# A minibinder against a RapZ C-terminal domain-containing protein

A tyrosine on a strand of the target offers a binder both its backbone, for strand pairing, and its ring, as a surface to lean on. The target is a RapZ C-terminal domain-containing protein from Planctomycetota, and the binder has 65 residues. All structures and outcomes here come from computation, not measurement.

Target sequence: MDRPRRLTLMTFGFKYGSPNTNYYFDVSFLKNPAREAQWGLFASPDETMREWVLSQPLCQSFLDTAVPLIRLLLEADDDVRIGLGCNSGRHRSVIVANELARRLKDDNVCVRIVNREEVVQ

Starting binder: MTEAQERLLERLAERPGDGSFVITIQRPDNRTEYPIPMDGLTAEEIRELADLLVTAKREAERRRQ

Predicted starting complex, target first:
């Protein structure tokens, strides 16, 4: 197989408008790490925050369902674009997008993450 | 979509649940959204959902042409 499938995961904040994709997941069901005392409201995701979000049982259930679904979409389409949203688009959606990319990456699938709400300096 | 596919979409979208995790199909006008609960789907239902999503995307692409 010489032609890779491409998956674009676009993270976004619902407060800043819908994504320009045909489909999106809402991951607002996950507990928000920005409300926890160990992280500030503006903290960037770190490995501790990543593990805290991913360890939520609902996060694992979501991933277990979403990964097979996305693989099927990629079998039918060589360029799949999916949004991942939470309120601000800075923590939960980014963490989940990175984990989806890790699980979906293989020899024939190229995964790109576009973090829409990331501030450019 | 066929009539059978539309009934399947409605059945999947009407499933009872707390709305914990949902995939939303965004229509071409970005105003109509079809949220579909994903919790508790069987492997067969995941395959059926994928087929519906692909069909919806292809219809949206045809409308842009």
């Amino acid at each position: 197989m010489d032609r890779p499938r491409r998956l674009t995961l676009m993270t976004f904040g619902f407060k800043y408008g819908s994504p320009n994709t045909n489909y999106y997941f809402d991951v607002s069901f996950l507990k928000n790490p920005a409300r926890e005392a160990q992280w500030g409201l503006f903290a960037s995701p770190d490995e501790t925050m990543r593990e805290w979000v991913l360890s939520q049982p609902l996060c694992q259930s979501f991933l277990d369902t979403a990964v097979p679904l996305i693989r099927l979409l990629l079998e039918a389409d060589d360029d799949v674009r999916i949004g991942l949203g939470c309120n601000s688009g800075r923590h939960r959606s980014v963490i989940v997008a990175n984990e989806l990319a890790r699980r979906l990456k293989d020899d024939n699938v190229c995964v790109r993450i576009v973090n829409r709400e990331e501030v450019v300096q | 979509m066929t009539e059978a596919q539309e009934r399947l979409l409605e059945r999947l979208a009407e499933r009872p649940g707390d709305g914990s995790f949902v995939i939303t199909i965004q229509r071409p006008d970005n105003r109509t959204e079809y949220p579909i609960p994903m919790d508790g789907l069987t492997a067969e239902e995941i395959r059926e959902l994928a087929d519906l999503l692909v069909t919806a995307k292809r219809e949206a692409e045809r409308r842009r042409q």

That tyrosine is Tyr24, and the binder's first strand pairs with it. The binder's second helix lies across target Leu69, Leu72 and Leu73, while binder Phe21 reaches from a loop to target Phe29 and Phe62. Each mutant is compared with its parent, the best design up to that point.

## 1. Ala56Val

Given Ala56Val, the mutant is expected to surpass the parent in binding the target. The alanine, in the second helix, has no persistent target contact, and valine just grazes target Asn22. So light a touch explains little, though the extra bulk may improve packing within the binder. Val56 is carried forward.

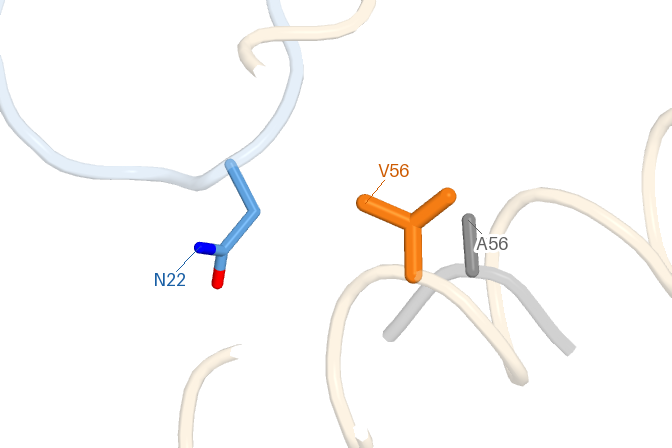
Ala56Val beside target Asn22, with the old side chain in gray, the new one in orange and the target in blue. Here and below, any dashes link polar atoms that lie close in one sampled model; only those that persist from model to model count as bonds in the text.

## 2. Gln26Ile

Swapping in Gln26Ile is predicted to make a stronger binder. Both residues, on the first strand, form a backbone hydrogen bond with target Asn22 and rest against target Asn22 and Tyr24. What is new is a hydrogen bond from binder Glu33 to target Ser18, so the benefit may be indirect, perhaps a small adjustment of the sheet. Ile26 joins the parent.

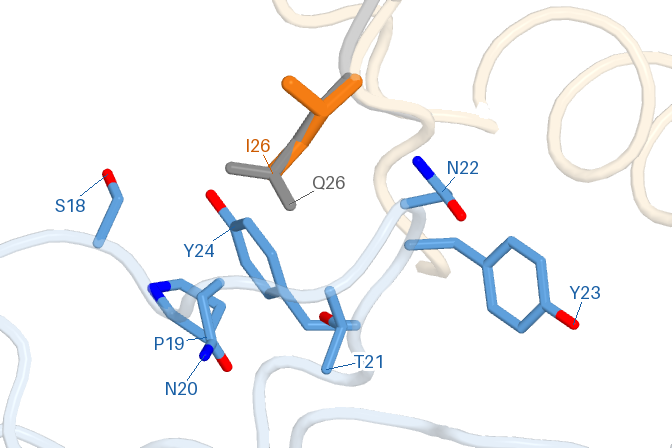
Gln26Ile with the target stretch from Ser18 to Tyr24.

## 3. Ala60Arg

Carrying Ala60Arg, the mutant is predicted to bind far more weakly than the parent. Alanine in the second helix brushes target Asn22, and arginine adds only a glancing contact with target Thr21. The helix gains hydrogen bonds to target Tyr23 and Ala76, but binder Val22 loses its backbone bond to target Asp26, and binder Ile26 its packing against target Asn22 and Tyr24. The long side chain may shift the binder at the strand's expense. Ala60 stays.

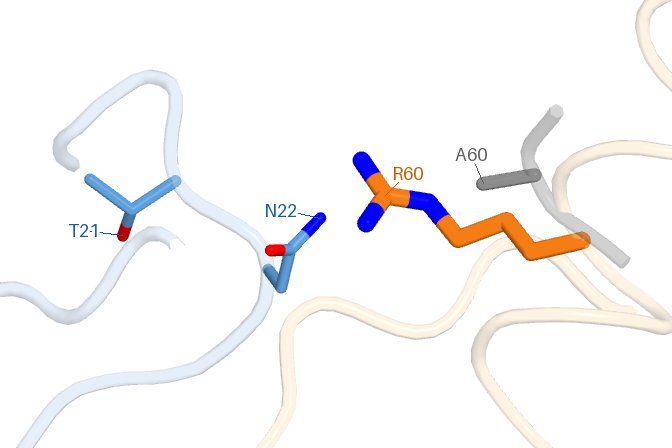
Ala60Arg near target Thr21 and Asn22.

## 4. Tyr34Glu

In silico, Tyr34Glu should lower affinity sharply. Neither residue at this second-strand position keeps contact with the target, yet the interface rearranges. Binder Met38 reaches target Leu69, among other gains, while the backbone bond from binder Val22 to target Asp26 disappears. I suspect the ring supports the binder's own fold in a way a carboxylate cannot. Tyr34 is retained.

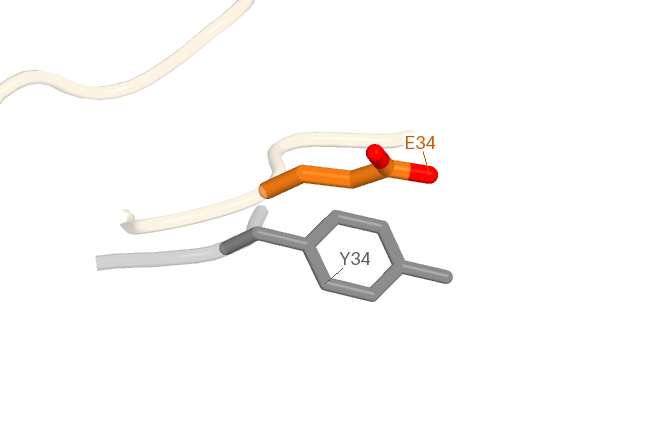
Tyr34Glu, with no target residue near enough to be drawn.

## 5. Gly19Pro, Thr24Val and Arg31Gly

Swap in Gly19Pro, Thr24Val and Arg31Gly, and predicted binding ends up stronger. On the first strand, valine keeps threonine's backbone bond and packing with target Tyr24, replacing a hydroxyl with a methyl that may suit the ring. Loop position 19 has no lasting target contact either way, and the second strand gives up Arg31's faint touch on target Pro19.

Elsewhere, binder Met38 gains target Phe62, and binder Ile46 gains target Thr65 and Pro68. No single mutation can take the credit, and all three pass into the new parent.

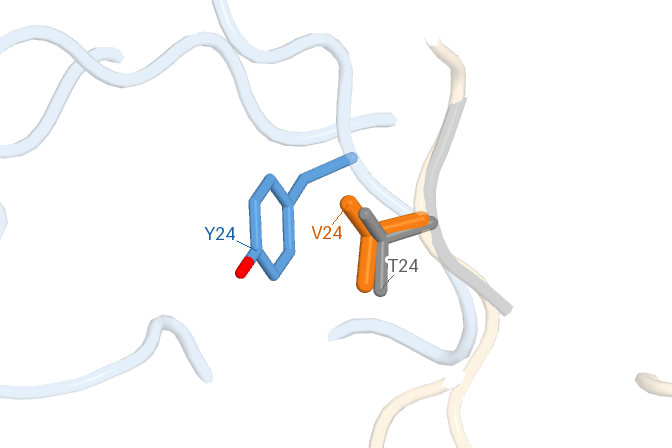
Thr24Val against target Tyr24.

## 6. Leu49Asn

The binder bearing Leu49Asn is modelled as sticking far worse than the parent. Leucine in the second helix meets target Leu69, whereas asparagine only skims target Tyr23. Other binder residues move onto target Leu69, but binder Ile46 loses target Thr65 and Pro68, and binder Ala50 loses target Leu72. A polar amide seems a poor match for this greasy seam. The parent is unchanged.

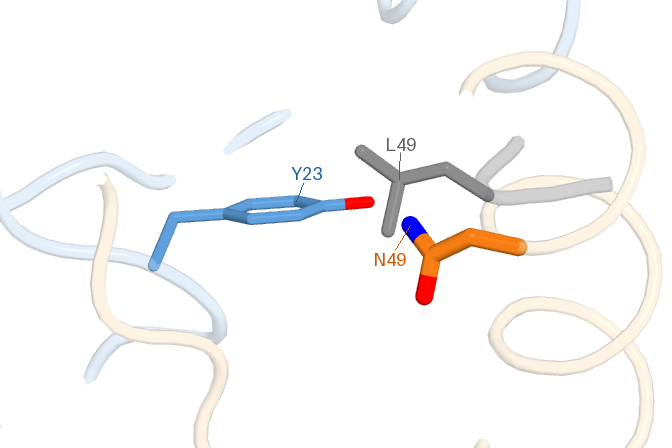
Leu49Asn near target Tyr23, with the old binder superimposed on the new pose.

## 7. Leu49Phe

Given Leu49Phe, the mutant is expected to fall far short of the parent. Phenylalanine keeps the contact with target Leu69, but binder Met38 loses target Ala66 and binder Ile46 loses target Pro68. Together with the asparagine result, this suggests that the position needs leucine's size and shape as well as its hydrophobicity. Leu49 stays.

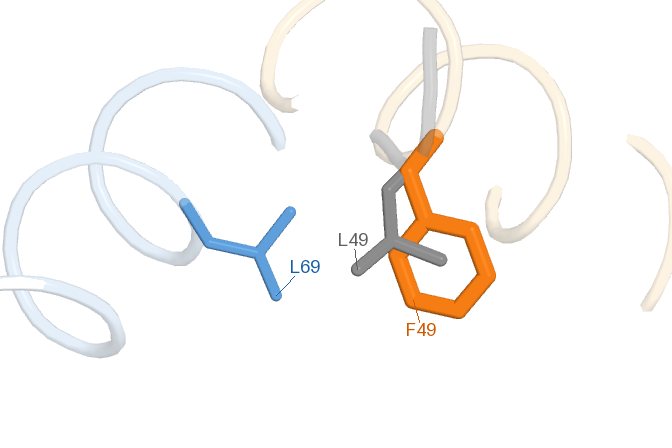
Leu49Phe against target Leu69.

## 8. Ile23Tyr, Val24Gly and Arg47Ser

Swapping in Ile23Tyr, Val24Gly and Arg47Ser is predicted to leave a much weaker binder. Binder position 23 leaves target Tyr23 and Phe25 for Phe29 and Phe62, and its backbone bonds to target Asp26. Glycine loses valine's backbone pairing with target Tyr24, and serine in the second helix hardly reaches target Leu72, where arginine rested.

Binder Ile25 now pairs with target Tyr24, and binder Ile26 loses its bond to target Asn22. It looks like a slip in strand register, though I cannot assign it to one mutation. None is kept.

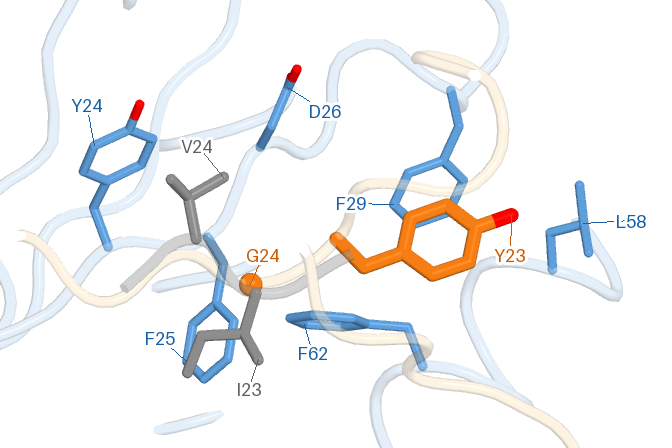
Ile23Tyr and Val24Gly with target Tyr24, Phe25, Asp26, Phe29 and Phe62, the old binder overlaid on the new pose.

## 9. Val54Ile

In silico, Val54Ile should leave affinity about where it is. Valine in the second helix only just reaches target Leu73 and Ala76, while the longer isoleucine settles against both. The closer hydrophobic contact brings no evident benefit, so the parent keeps Val54.

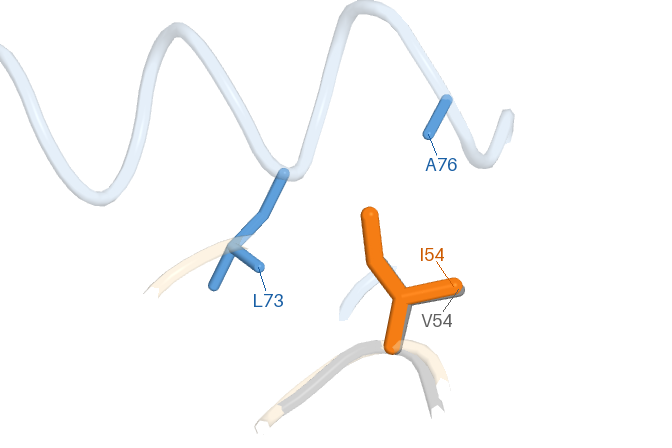
Val54Ile beside target Leu73 and Ala76.

## 10. Met38Phe

Carrying Met38Phe, the mutant is computed to be a weaker binder than the parent. Both side chains reach from a loop to target Phe25, Phe62, Thr65 and Ala66. Binder Phe21 and Lys57 add contacts, but binder Ile46 comes away from target Thr65 and Pro68. Flexible methionine may fill this hollow without disturbing its neighbours as a rigid ring does. Met38 remains.

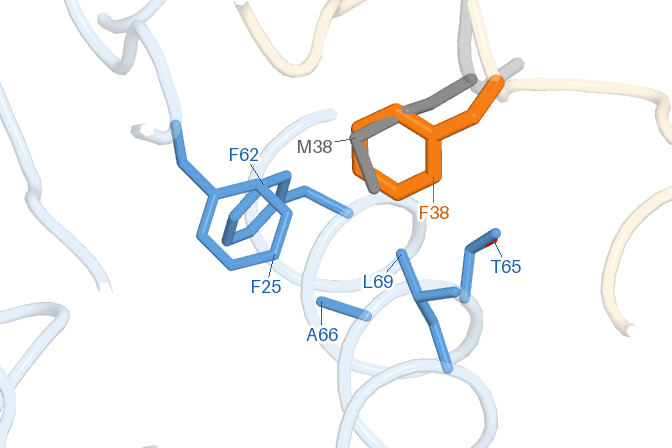
Met38Phe among target Phe25, Phe62, Thr65, Ala66 and Leu69.

## 11. Leu41Trp

Swap in Leu41Trp and the binder ends up with far lower predicted affinity. This loop leucine lightly touches target Thr65, and tryptophan finds no stable contact at all. Binder Lys57 also shifts its packing from target Asn22 to Asp77. These small changes do not explain so large a loss; perhaps the indole crowds the binder's own loop. Leu41 stays.

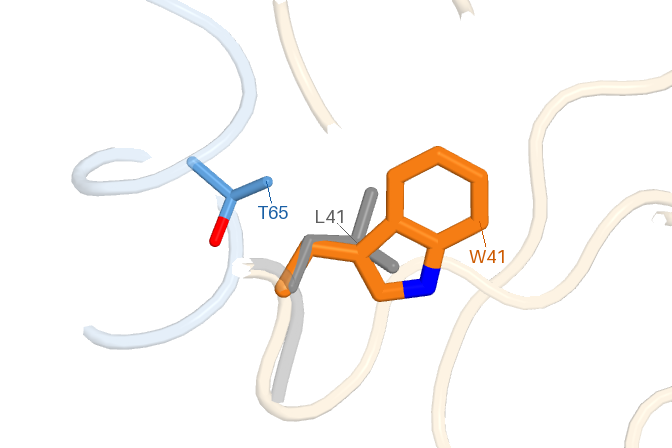
Leu41Trp near target Thr65.

## 12. Phe21Tyr, Ile23Val and Ile26Lys

The binder bearing Phe21Tyr, Ile23Val and Ile26Lys is predicted to stick about as well as the parent. The new tyrosine keeps phenylalanine's contacts with target Phe29, Ser61 and Phe62 and adds hydrogen bonding to that serine. Valine holds target Phe25 but loses target Tyr23. Lysine preserves the backbone bond to target Asn22, trading packing there for a hydrogen bond to the backbone of target Pro19. Gains and losses may cancel, or each may be small. The parent stands.

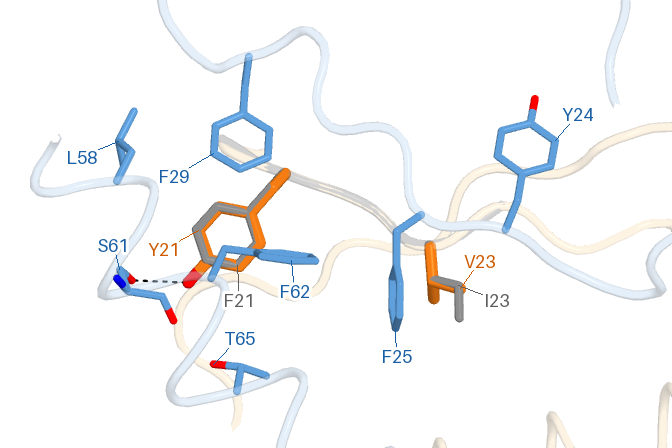
Phe21Tyr and Ile23Val with target residues including Phe25, Phe29, Ser61 and Phe62.

## 13. Ile23Ser

Given Ile23Ser, the mutant is expected to bind far less well than the parent. Serine gives up isoleucine's contacts with target Tyr23 and Phe25. Its new backbone bond to target Asp26 does not compensate, nor does binder Val54 closing on target Ala76. Since valine is tolerated here, at least alongside other mutations, I infer that these rings favor a compact aliphatic partner. Ile23 is retained.

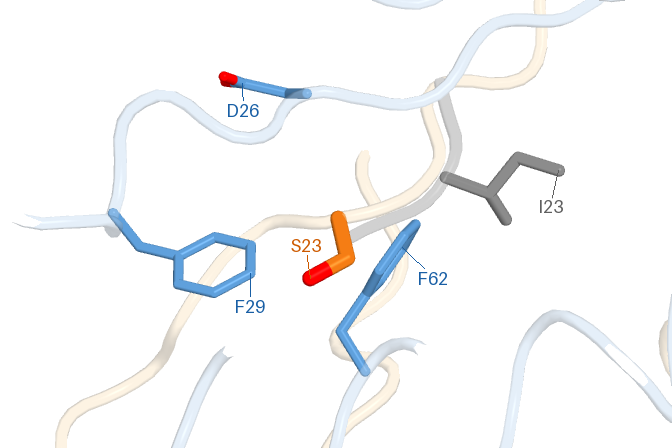
Ile23Ser with target Asp26, Phe29 and Phe62, the old binder superimposed on the new pose.

## 14. Phe21Met, Ile26Arg and Ile46Leu

Swapping in Phe21Met, Ile26Arg and Ile46Leu is predicted to give about as good a binder as the parent. Methionine still lies against target Phe29 and Phe62, exchanging target Ser61 for Leu58. Arginine, like lysine before it, bonds to the backbones of target Pro19 and Asn22. Leucine in the second helix keeps target Pro68 and Leu69 and trades target Thr65 for Leu72.

Polar contacts reshuffle, with binder Glu33 releasing target Ser18 and binder Arg58 bonding to the backbone of target Ala76. The hydrophobic surface stays largely covered, which may account for the tie. The parent is kept.

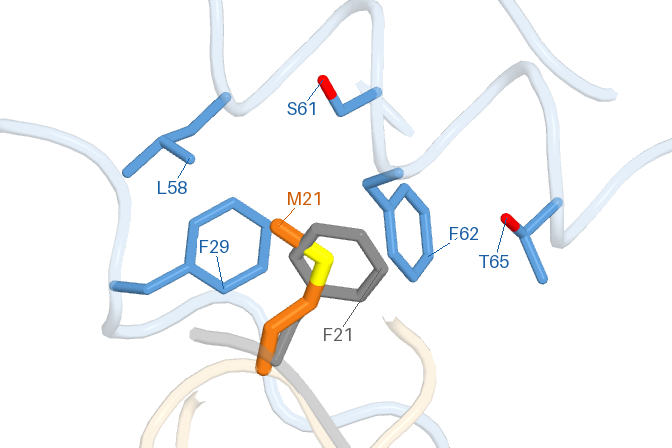
Phe21Met among target Phe29, Leu58, Ser61, Phe62 and Thr65.

## 15. Ala50Trp

Carrying Ala50Trp, the mutant is expected to be a weaker binder than the parent. Alanine in the second helix sits against target Leu72. Tryptophan spreads over target Leu72, Leu73 and Ala76 and bonds to the Leu72 backbone. However, binder Ile46 loses target Thr65, Pro68 and Leu69, and binder Glu61 approaches the like-charged target Asp77. The indole probably acts as a wedge between the helices. Ala50 stays.

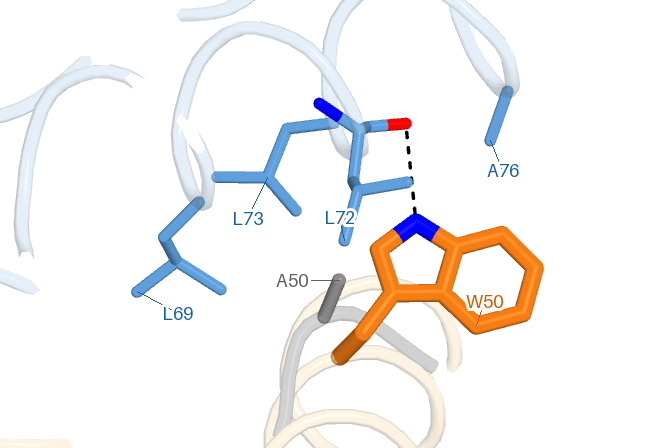
Ala50Trp with target Leu69, Leu72, Leu73 and Ala76.

## 16. Arg64His

In silico, Arg64His should not appreciably alter affinity. Arginine at the end of the second helix grazes target Asn22, and histidine makes no sustained contact. The position appears peripheral, and the mutation is not adopted.

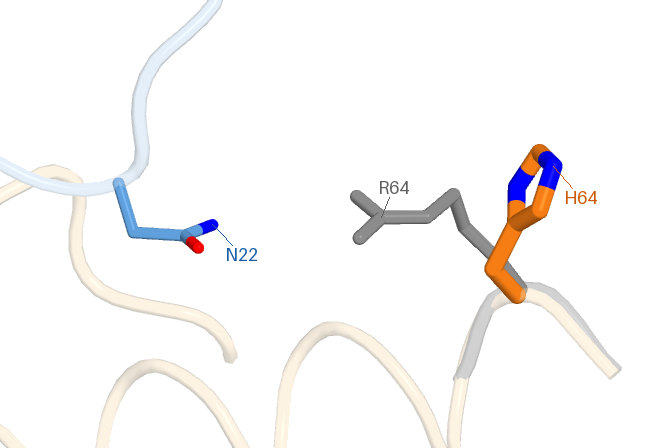
Arg64His near target Asn22.

## What this target wants

The best design is mutant 5, carrying Gly19Pro, Thr24Val, Gln26Ile, Arg31Gly and Ala56Val. It is predicted to bind far better than the starting design, and its interface is modelled with confidence.

Final binder: MTEAQERLLERLAERPGDPSFVIVIIRPDNGTEYPIPMDGLTAEEIRELADLLVTVKREAERRRQ

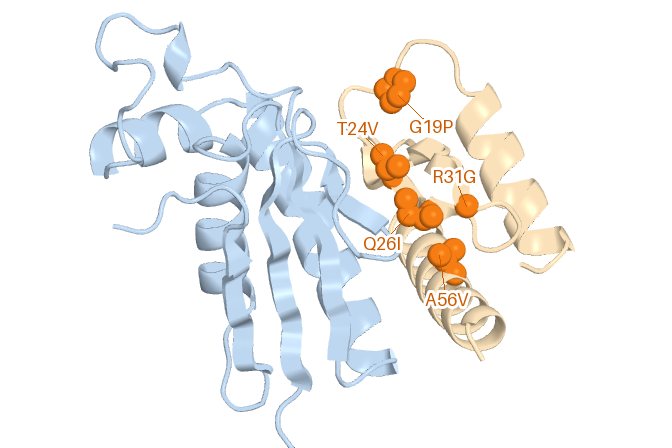
The whole final complex, with the target in pale blue, the binder in pale orange and side chains that differ from the start as orange spheres.

The predictions favor a strand held in register, with binder Val24 and Ile26 paired to target Tyr24 and Asn22, and a compact aliphatic residue at binder position 23 against target Tyr23 and Phe25. In the binder's loops, they favor flexible methionine at 38 and a sizeable, mostly hydrophobic side chain at 21. Tyrosine or methionine at 21, and lysine or arginine at 26, are tolerated in the combinations tried.

On the binder's second helix, the preferred face has aliphatic residues at 46, 49 and 53 around target Leu69, with a small alanine at 50. Polar contacts complete the modelled interface, although neither binder residue involved is tested by mutation: Glu33 hydrogen-bonds to target Ser18 and Tyr24, and Lys57 forms a salt bridge with target Asp77.

The predictions disfavor small polar residues at binder positions 23 and 49, bulky aromatics at 38, 41, 49 and 50, arginine at 60 and glutamate at 34. Extra contact at one position is no guarantee of better predicted binding, particularly when it costs strand pairing or helix packing elsewhere.